The surface this nanobody covers on its target, a sensory transduction regulator from Deinococcus, spans two helices and a neighboring strand. It mixes hydrophobic side chains with acidic ones and with backbone groups available for hydrogen bonding.

The target sequence: MTLHPAAHASSPLTEDLVTALRQLGLQADWLDDGALVEVGDHRIVLDVTRGGEGEVLVRAHMPLDIFVEEDSLPDSLMGLNLMNQTLDFGTLLLDPVEEEAEDDTPGTFAIVGRTVIWLGGTGPADVQRLSTHLHRFEAEVFNSLESAVNSAGAMTA

The starting nanobody: DVQLVESGGGLVQAGGSLRLSCAASGFNSRYSLDYWGRQAPGKGREWVSGITGSGSTTAYAKSVKGRFTISRDNAKNTLYLQMNNLKPEDTALYYCARKKSLFAPLDYWGQGTQVTVSS

Backbone model:
């Protein structure tokens, strides 16, 4: 078996950010063109790009391993819209799941948390701000999902 | 079409353990959300625990958190409730229930299995 040399697509910016996150004590790794950070019970994928004047844009995606069939999209979109009105640090989205399915087969969508934060750089204060933002985002999403899974009202007879 | 059938109830001493099962038929779906509820004699129905289709997100009523564990086996389309350190106040008829998706109505219910915890 011959492996193609997959480009390690991480940038020096991404590697700097991962190193700084590790120095704060977070479990972080770099990937092809991003970073992976563990926060609470979730893995968050970071896409990091440089802006002007040394600024840094971080786009974070948190897969929630919850899936919606195409036939359930109207209810799910309405429910996520209502849930998003209570979130302060990000949003919940539906991403299509790439499957080897025929065009006439109902599609599958994954629920993904998304947040975006702009940093002045990758210094210690910036990375601390990123860490705090990611923890707050994960916590509010976890609380919203726990509430949605909790059906106390629906079960009360 | 869809049926939910509970099993694994019985009589157990306080401090003991039981494992309930809920076999689902009609469809397999990683999209569903599944629940355990219970109804004690002379009381209303109480939500106990819920789980997402993948098993990744769970929730528990305060009265059972730390003692009960919900899980699922999607290959068998089966929901489980592991109940440890059982107390007499856990005595109830235990039901499983299913939503087709996170935001759908709770439309599918089992008939229940009795759990009796003696002191």
């Amino acid at each position: 078996m011959t492996l193609h040399p997959a480009a390690h697509a991480s940038s020096p910016l991404t590697e700097d950010l991962v190193t700084a996150l590790r120095q704060l004590g977070l479990q972080a790794d770099w990937l092809d063109d991003g970073a992976l950070v563990e926060v609470g019970d979730h893995r968050i994928v970071l896409d990091v790009t440089r802006g002007g004047e040394g600024e840094v844009l971080v786009r974070a995606h948190m897969p929630l391993d919850i899936f919606v069939e195409e036939d359930s999209l109207p209810d799910s979109l309405m429910g996520l819209n209502l849930m998003n009105q209570t979130l302060d640090f990000g949003t919940l989205l539906l991403d299509p799941v790439e499957e080897e399915a025929e065009d006439d087969t109902p599609g599958t969508f994954a629920i993904v948390g998304r947040t975006v934060i702009w940093l002045g750089g990758t210094g210690p204060a910036d990375v601390q701000r990123l860490s705090t933002h990611l923890h707050r985002f994960e916590a509010e999403v976890f609380n919203s999902l726990e509430s949605a899974v909790n059906s106390a009202g629906a079960m009360t007879a | 079409d869809v049926q939910l059938v509970e099993s694994g109830g019985g009589l157990v001493q306080a401090g003991g353990s039981l494992r309930l099962s809920c076999a689902a038929s009609g469809f397999n779906s990683r999209y569903s959300l599944d629940y355990w509820g219970r109804q004690a004699p002379g009381k209303g129905r109480e939500w106990v625990s819920g789980i997402t289709g993948s098993g990744s997100t769970t929730a528990y009523a305060k009265s059972v958190k730390g003692r009960f564990t919900i899980s699922r086996d999607n290959a068998k389309n089966t929901l489980y409730l592991q109940m440890n350190n059982l107390k007499p106040e856990d005595t109830a008829l235990y039901y499983c229930a299913r939503k087709k998706s996170l935001f759908a109505p709770l439309d599918y219910w089992g008939q229940g299995t009795q759990v009796t915890v003696s002191s």

Residues are numbered sequentially along each chain, without an antibody numbering scheme. Each candidate makes one edit to the current lead, the best design so far. All structures and binding effects described here are computed predictions, not laboratory measurements.

## Candidate 1: Ser56 to Trp

The first edit changes serine 56 to tryptophan in the binder's CDR2 loop, where the serine hydrogen bonds to the backbone of target Leu64. As a result, predicted affinity decreases. The variant has no reliable pose to inspect, but a large, rigid ring may fit poorly so close to the target's backbone.

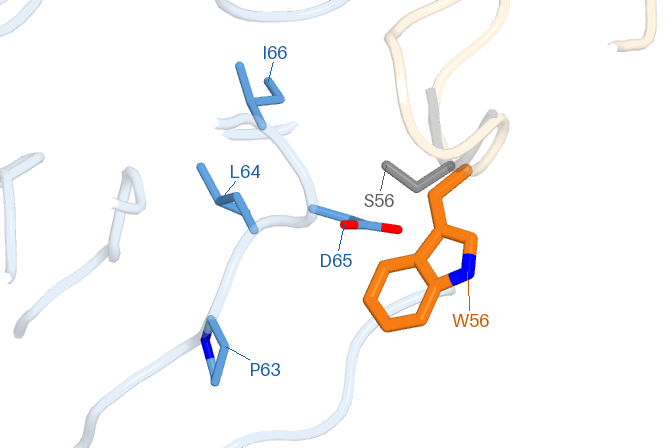
Serine 56 (gray) to tryptophan (orange), with target Leu64, Asp65 and Ile66 in blue. Dashes in these pictures mark polar contacts in a single prediction; the text counts only contacts that most of the models share.

## Candidate 2: Ser101 to Gly

In CDR3, binder Ser101 only grazes target Ser72 and Ser76. Should the binder change serine 101 to glycine, its affinity is expected to fall. No dependable pose emerges, and such faint contacts do not explain the loss. Glycine may make the loop too flexible.

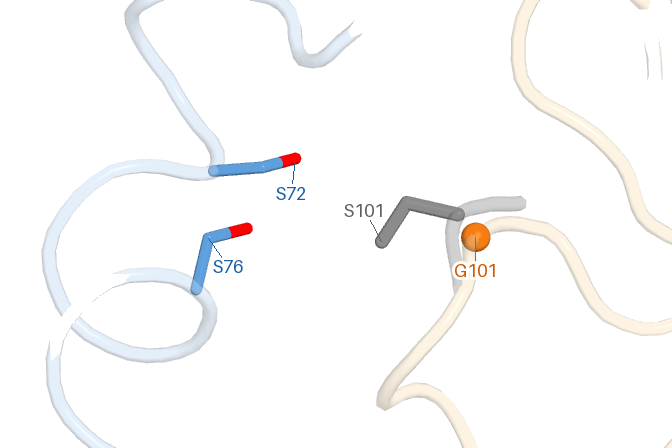
Serine 101 to glycine, beside target Ser72 and Ser76.

## Candidate 3: Leu33 to Met

This edit takes leucine 33 to methionine in CDR1, where the leucine rests against target Val149. Think of it as a predicted upgrade to binding, and the variant becomes the current lead.

Methionine gives up that packing and only brushes target Ile66, so the contacts do not account for the gain. Its unbranched chain may simply be easier to accommodate.

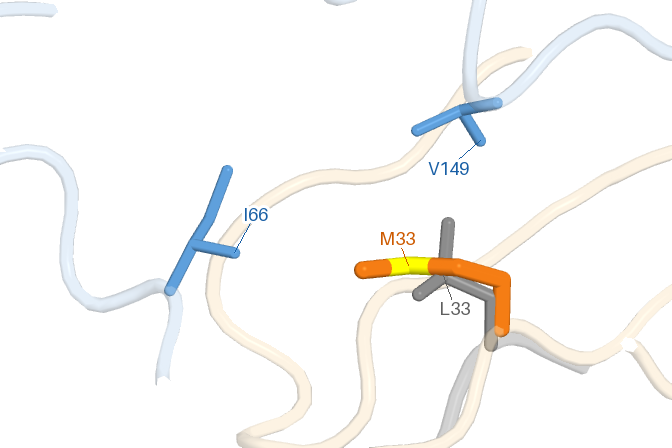
Leucine 33 to methionine, with target Ile66 and Val149.

## Candidate 4: Ser54 to Arg

Next comes serine 54 to arginine in CDR2. The serine sits against target Asp65 and hydrogen bonds to its backbone. Against the target, the variant is predicted to perform worse than the current lead.

Its placement is uncertain. Although arginine can pair with aspartate, a close approach to the backbone probably suits a small side chain better.

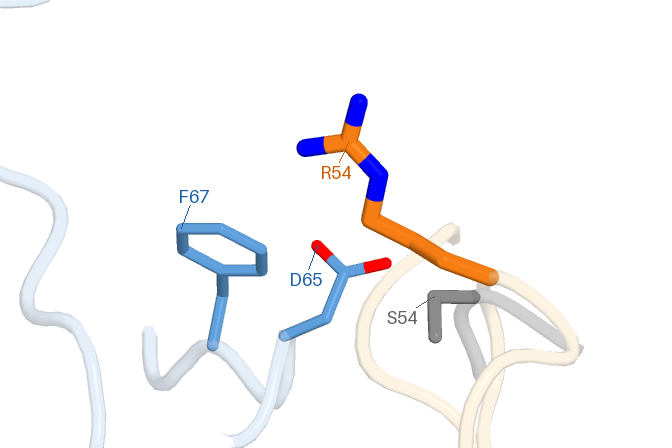
Serine 54 to arginine, near target Asp65 and Phe67.

## Candidate 5: Ala97 to Phe

At the base of CDR3, binder Ala97 makes only glancing contact with target Met155. As a result of changing alanine 97 to phenylalanine, modelled affinity drops sharply. No convincing complex forms, perhaps because the ring crowds its neighbors and displaces the loop.

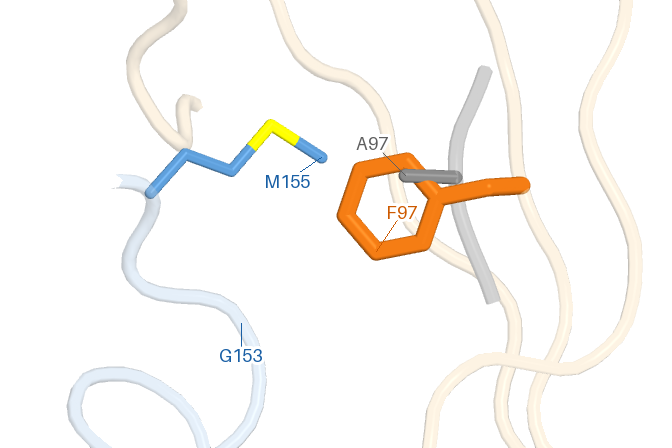
Alanine 97 to phenylalanine, with target Gly153 and Met155.

## Candidate 6: Tyr31 to Lys

In CDR1, binder Tyr31 lies across target Phe67, Val68 and Glu69 and hydrogen bonds to target Thr108. Should the binder change tyrosine 31 to lysine, its affinity is predicted to fall steeply.

There is no trustworthy pose for the variant. A positive charge might seem suited to the nearby glutamate, but a thin chain probably cannot replace a broad ring on this strand.

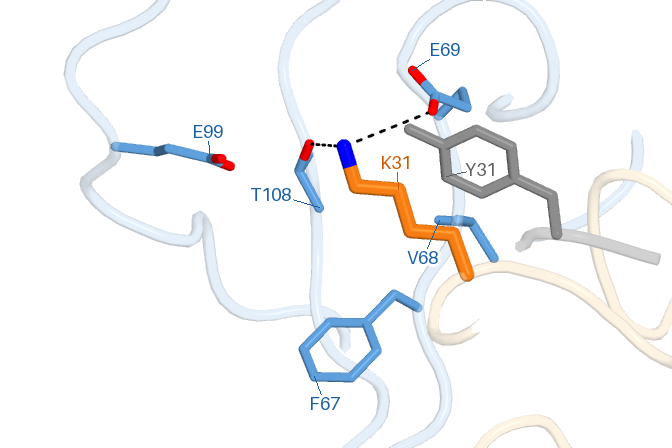
Tyrosine 31 to lysine, with target Phe67, Val68, Glu69, Glu99 and Thr108.

## Candidate 7: Tyr31 to Asn

Changing tyrosine 31 to asparagine puts a short amide in place of the same ring, with its strand packing and its bond to target Thr108. Think of this as a major downgrade to predicted binding.

The pose is again unresolved. Both lysine and asparagine can form hydrogen bonds, which suggests that tyrosine's reach and aromatic surface are what matter.

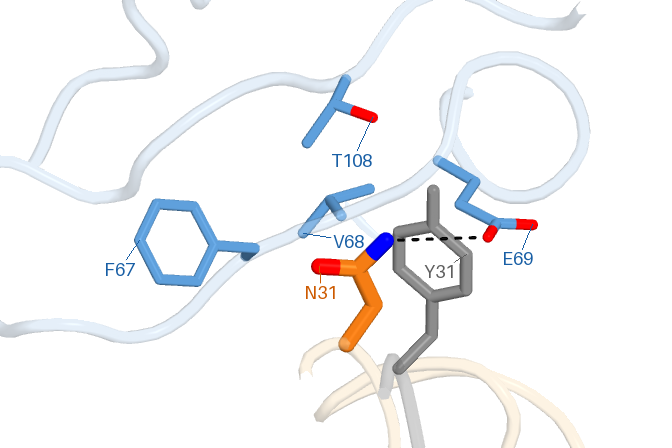
Tyrosine 31 to asparagine, with target Phe67, Val68, Glu69 and Thr108.

## Candidate 8: Ser101 to Gly, with Met33

Serine 101 to glycine returns, now in a binder carrying Met33, where the serine just skims target Ser72. This variant performs far worse than the current lead in the predictions and has no clear pose. Losing in both backgrounds, despite so little contact, hints that the serine helps CDR3 keep its shape.

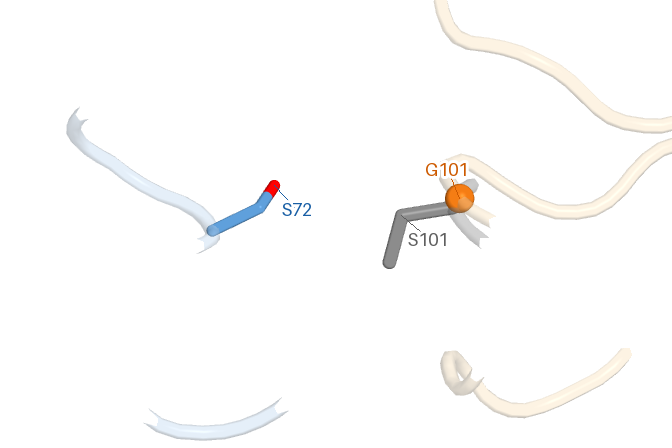
Serine 101 to glycine, next to target Ser72.

## Candidate 9: Ser56 to Arg

In the current lead, binder Ser56 lightly touches target Leu64 and Asp65. With the edit of serine 56 to arginine, computed affinity holds, and the serine stays.

Arginine forms a salt bridge with target Asp65, leans on His42 and hydrogen bonds to the backbone of Asp41. It may bend into place where tryptophan could not, while the cost of ordering its long chain offsets the new contacts.

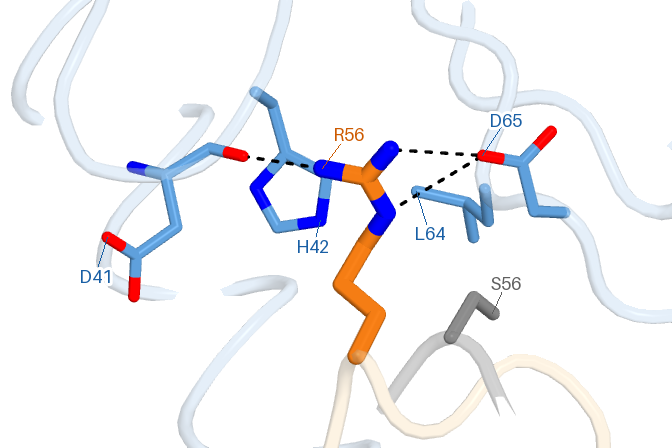
Serine 56 to arginine, among target Asp41, His42, Leu64 and Asp65.

## Candidate 10: Ala59 to Asp

Binder Ala59, in CDR2, is just within reach of target Glu146 and Val149. Should the binder change alanine 59 to aspartate, its affinity is expected to hold steady. The edit is not kept.

Aspartate presses against target Glu146, bringing like charges together. The added contact and the repulsion may roughly cancel.

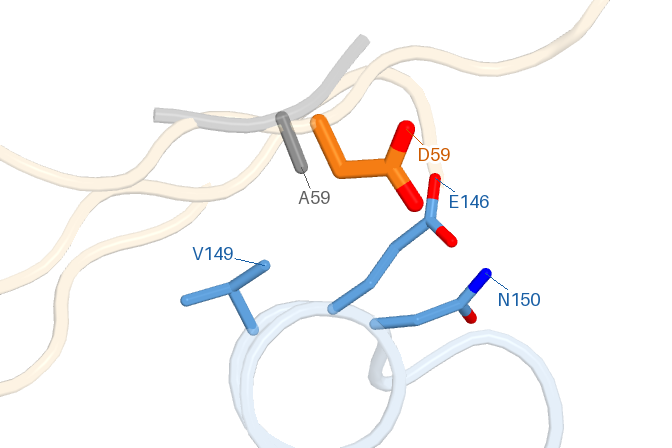
Alanine 59 to aspartate, with target Glu146, Val149 and Asn150.

## Candidate 11: Thr52 to Ile

Here the edit is threonine 52 to isoleucine, at a CDR2 position nestled against target Ile66. Think of it as a downgrade to modelled binding.

With no firm pose, the cause is open. Isoleucine looks like a natural partner for a hydrophobic neighbor, but it is bulkier and lacks a hydroxyl that may support the loop.

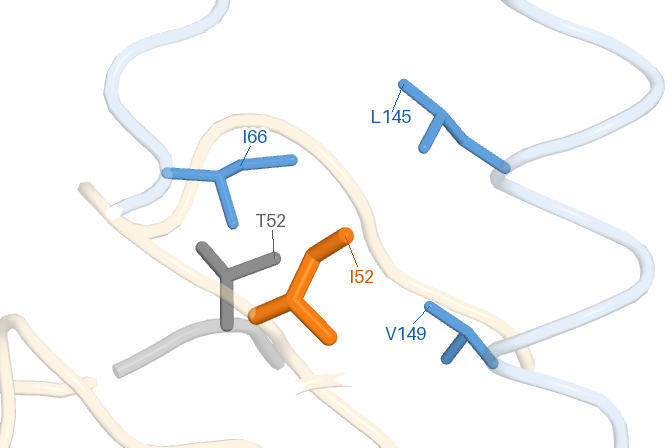
Threonine 52 to isoleucine, with target Ile66, Leu145 and Val149.

## Candidate 12: Thr57 to Phe

Also in CDR2, threonine 57 to phenylalanine replaces a residue that scarcely reaches target Val149. Against the target, this variant is predicted to outperform the current lead, and it takes over.

The ring settles against target Phe142, Leu145, Glu146 and Val149, and binder Tyr35 gains a hydrogen bond to the Val149 backbone. The likely benefit is covering a largely hydrophobic helix face that threonine was too short to span.

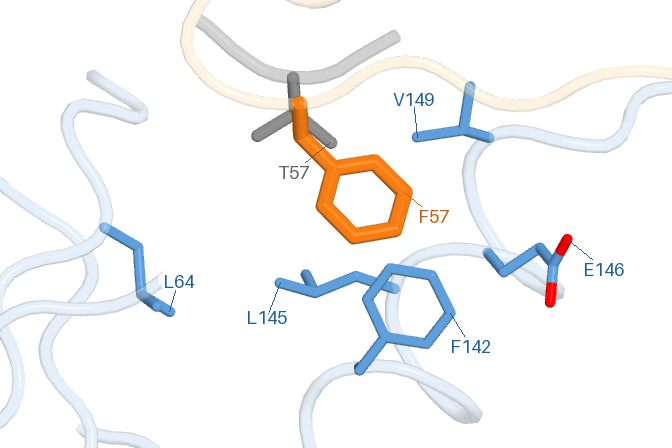
Threonine 57 to phenylalanine, with target Phe142, Leu145, Glu146 and Val149.

## Candidate 13: Phe103 to Ser

Binder Phe103, in CDR3, lies on the other helix, against target Ser76, Gly79, Leu80 and Met83. As a result of changing phenylalanine 103 to serine, predicted affinity decreases greatly.

The variant cannot be placed reliably. Target Gly79, having no side chain, probably leaves a hollow that a ring fills and a small polar serine cannot.

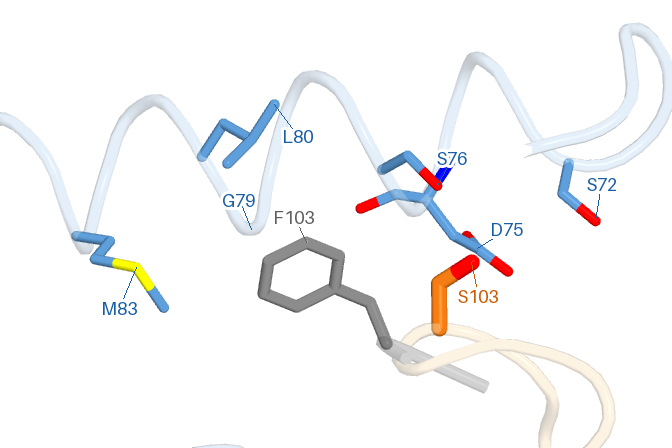
Phenylalanine 103 to serine, laid onto the earlier design's pose, with target Ser76, Gly79, Leu80 and Met83.

## Candidate 14: Tyr35 to Ile

In CDR1, binder Tyr35 contacts target Val149, Ser151 and Met155, hydrogen bonding to Ser151 and the Val149 backbone. Should the binder change tyrosine 35 to isoleucine, its computed affinity stays about level, so the current lead stands.

Isoleucine keeps only the Met155 contact. Binder Trp47 and Ala59 gain packing on target Val149, while binder Trp47, Ser54 and Leu106 lose theirs on target Met155, Asp65 and Ala154, respectively. The tyrosine's hydrogen bonds appear dispensable, perhaps because the interface readjusts.

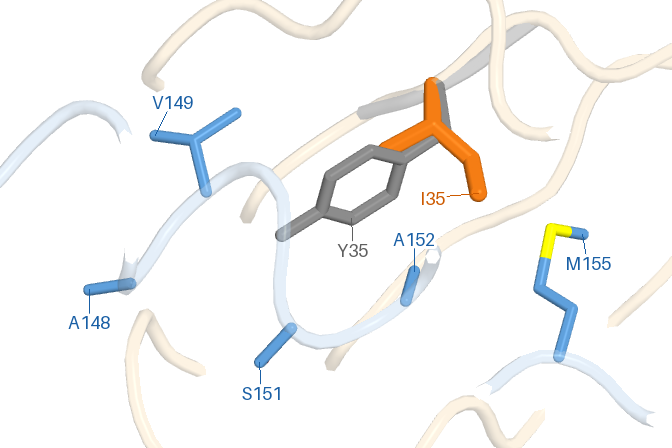
Tyrosine 35 to isoleucine, with target Val149, Ser151 and Met155.

## Candidate 15: Met33 to Tyr

Methionine 33 to tyrosine revisits a CDR1 position that by now has no consistent contact with the target. Think of it as an upgrade to predicted binding, and the edit is kept.

Tyrosine fits against target Val149 and Ala152 and hydrogen bonds to the Val149 backbone. Binder Tyr35 loses its hydrogen bonds and Val149 packing but meets target Gly153, while binder Trp47 gains contact with Val149 and Gly153. Tyr33 seems to take over its neighbor's role, combining packing with a hydroxyl that neither leucine nor methionine offers.

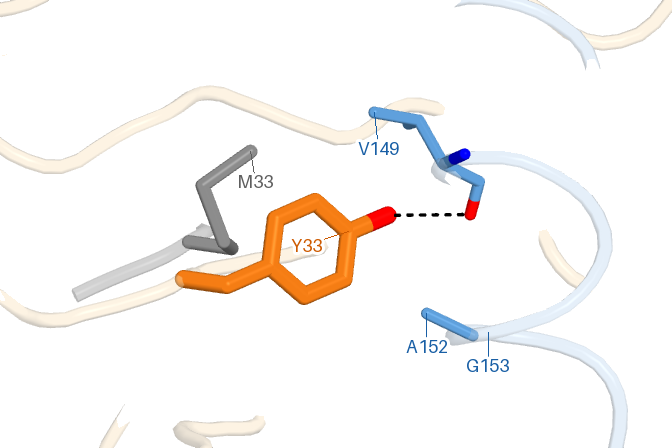
Methionine 33 to tyrosine, with target Val149, Ala152 and Gly153.

## What this target wants

The best design overall is candidate 15: DVQLVESGGGLVQAGGSLRLSCAASGFNSRYSYDYWGRQAPGKGREWVSGITGSGSFTAYAKSVKGRFTISRDNAKNTLYLQMNNLKPEDTALYYCARKKSLFAPLDYWGQGTQVTVSS

It differs from the start by leucine 33 to tyrosine, reached through methionine, and threonine 57 to phenylalanine. It is predicted to bind far better than the starting nanobody, though confidence in its modelled interface is only moderate.

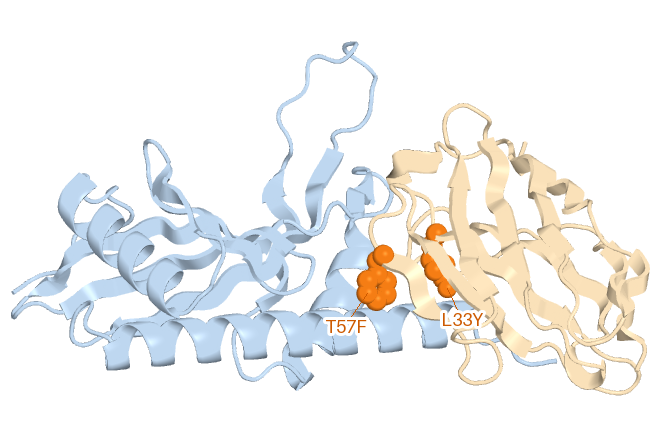
The final complex, with the target in pale blue, the binder in pale orange, and binder Tyr33 and Phe57 as orange spheres.

The predictions favor aromatic side chains on each part of this surface. On the strand, binder Tyr31 covers target Phe67 through Glu69 and bonds to Thr108. On one helix, binder Phe103 sits over target Gly79. On the other, binder Phe57 and Tyr33 gather around target Val149, with the tyrosine also bonding to its backbone.

Around these rings, the predictions favor keeping small residues at binder Thr52, Ser54, Ala97 and Ser101. Binder Arg30, Lys65 and Lys100 form modelled salt bridges with target Glu99, Glu146 and Glu69, respectively, though no edit tests their worth. There is some latitude elsewhere, since isoleucine at binder position 35, arginine at 56 and aspartate at 59 each leave predicted binding about the same.

The predictions argue against swapping the binder's rings at 31 or 103 for nonaromatic polar residues, adding bulk at 52, 54 or 97, and placing tryptophan at 56 or glycine at 101. A new ring looks most useful where it can lie on the hydrophobic helix face around target Val149.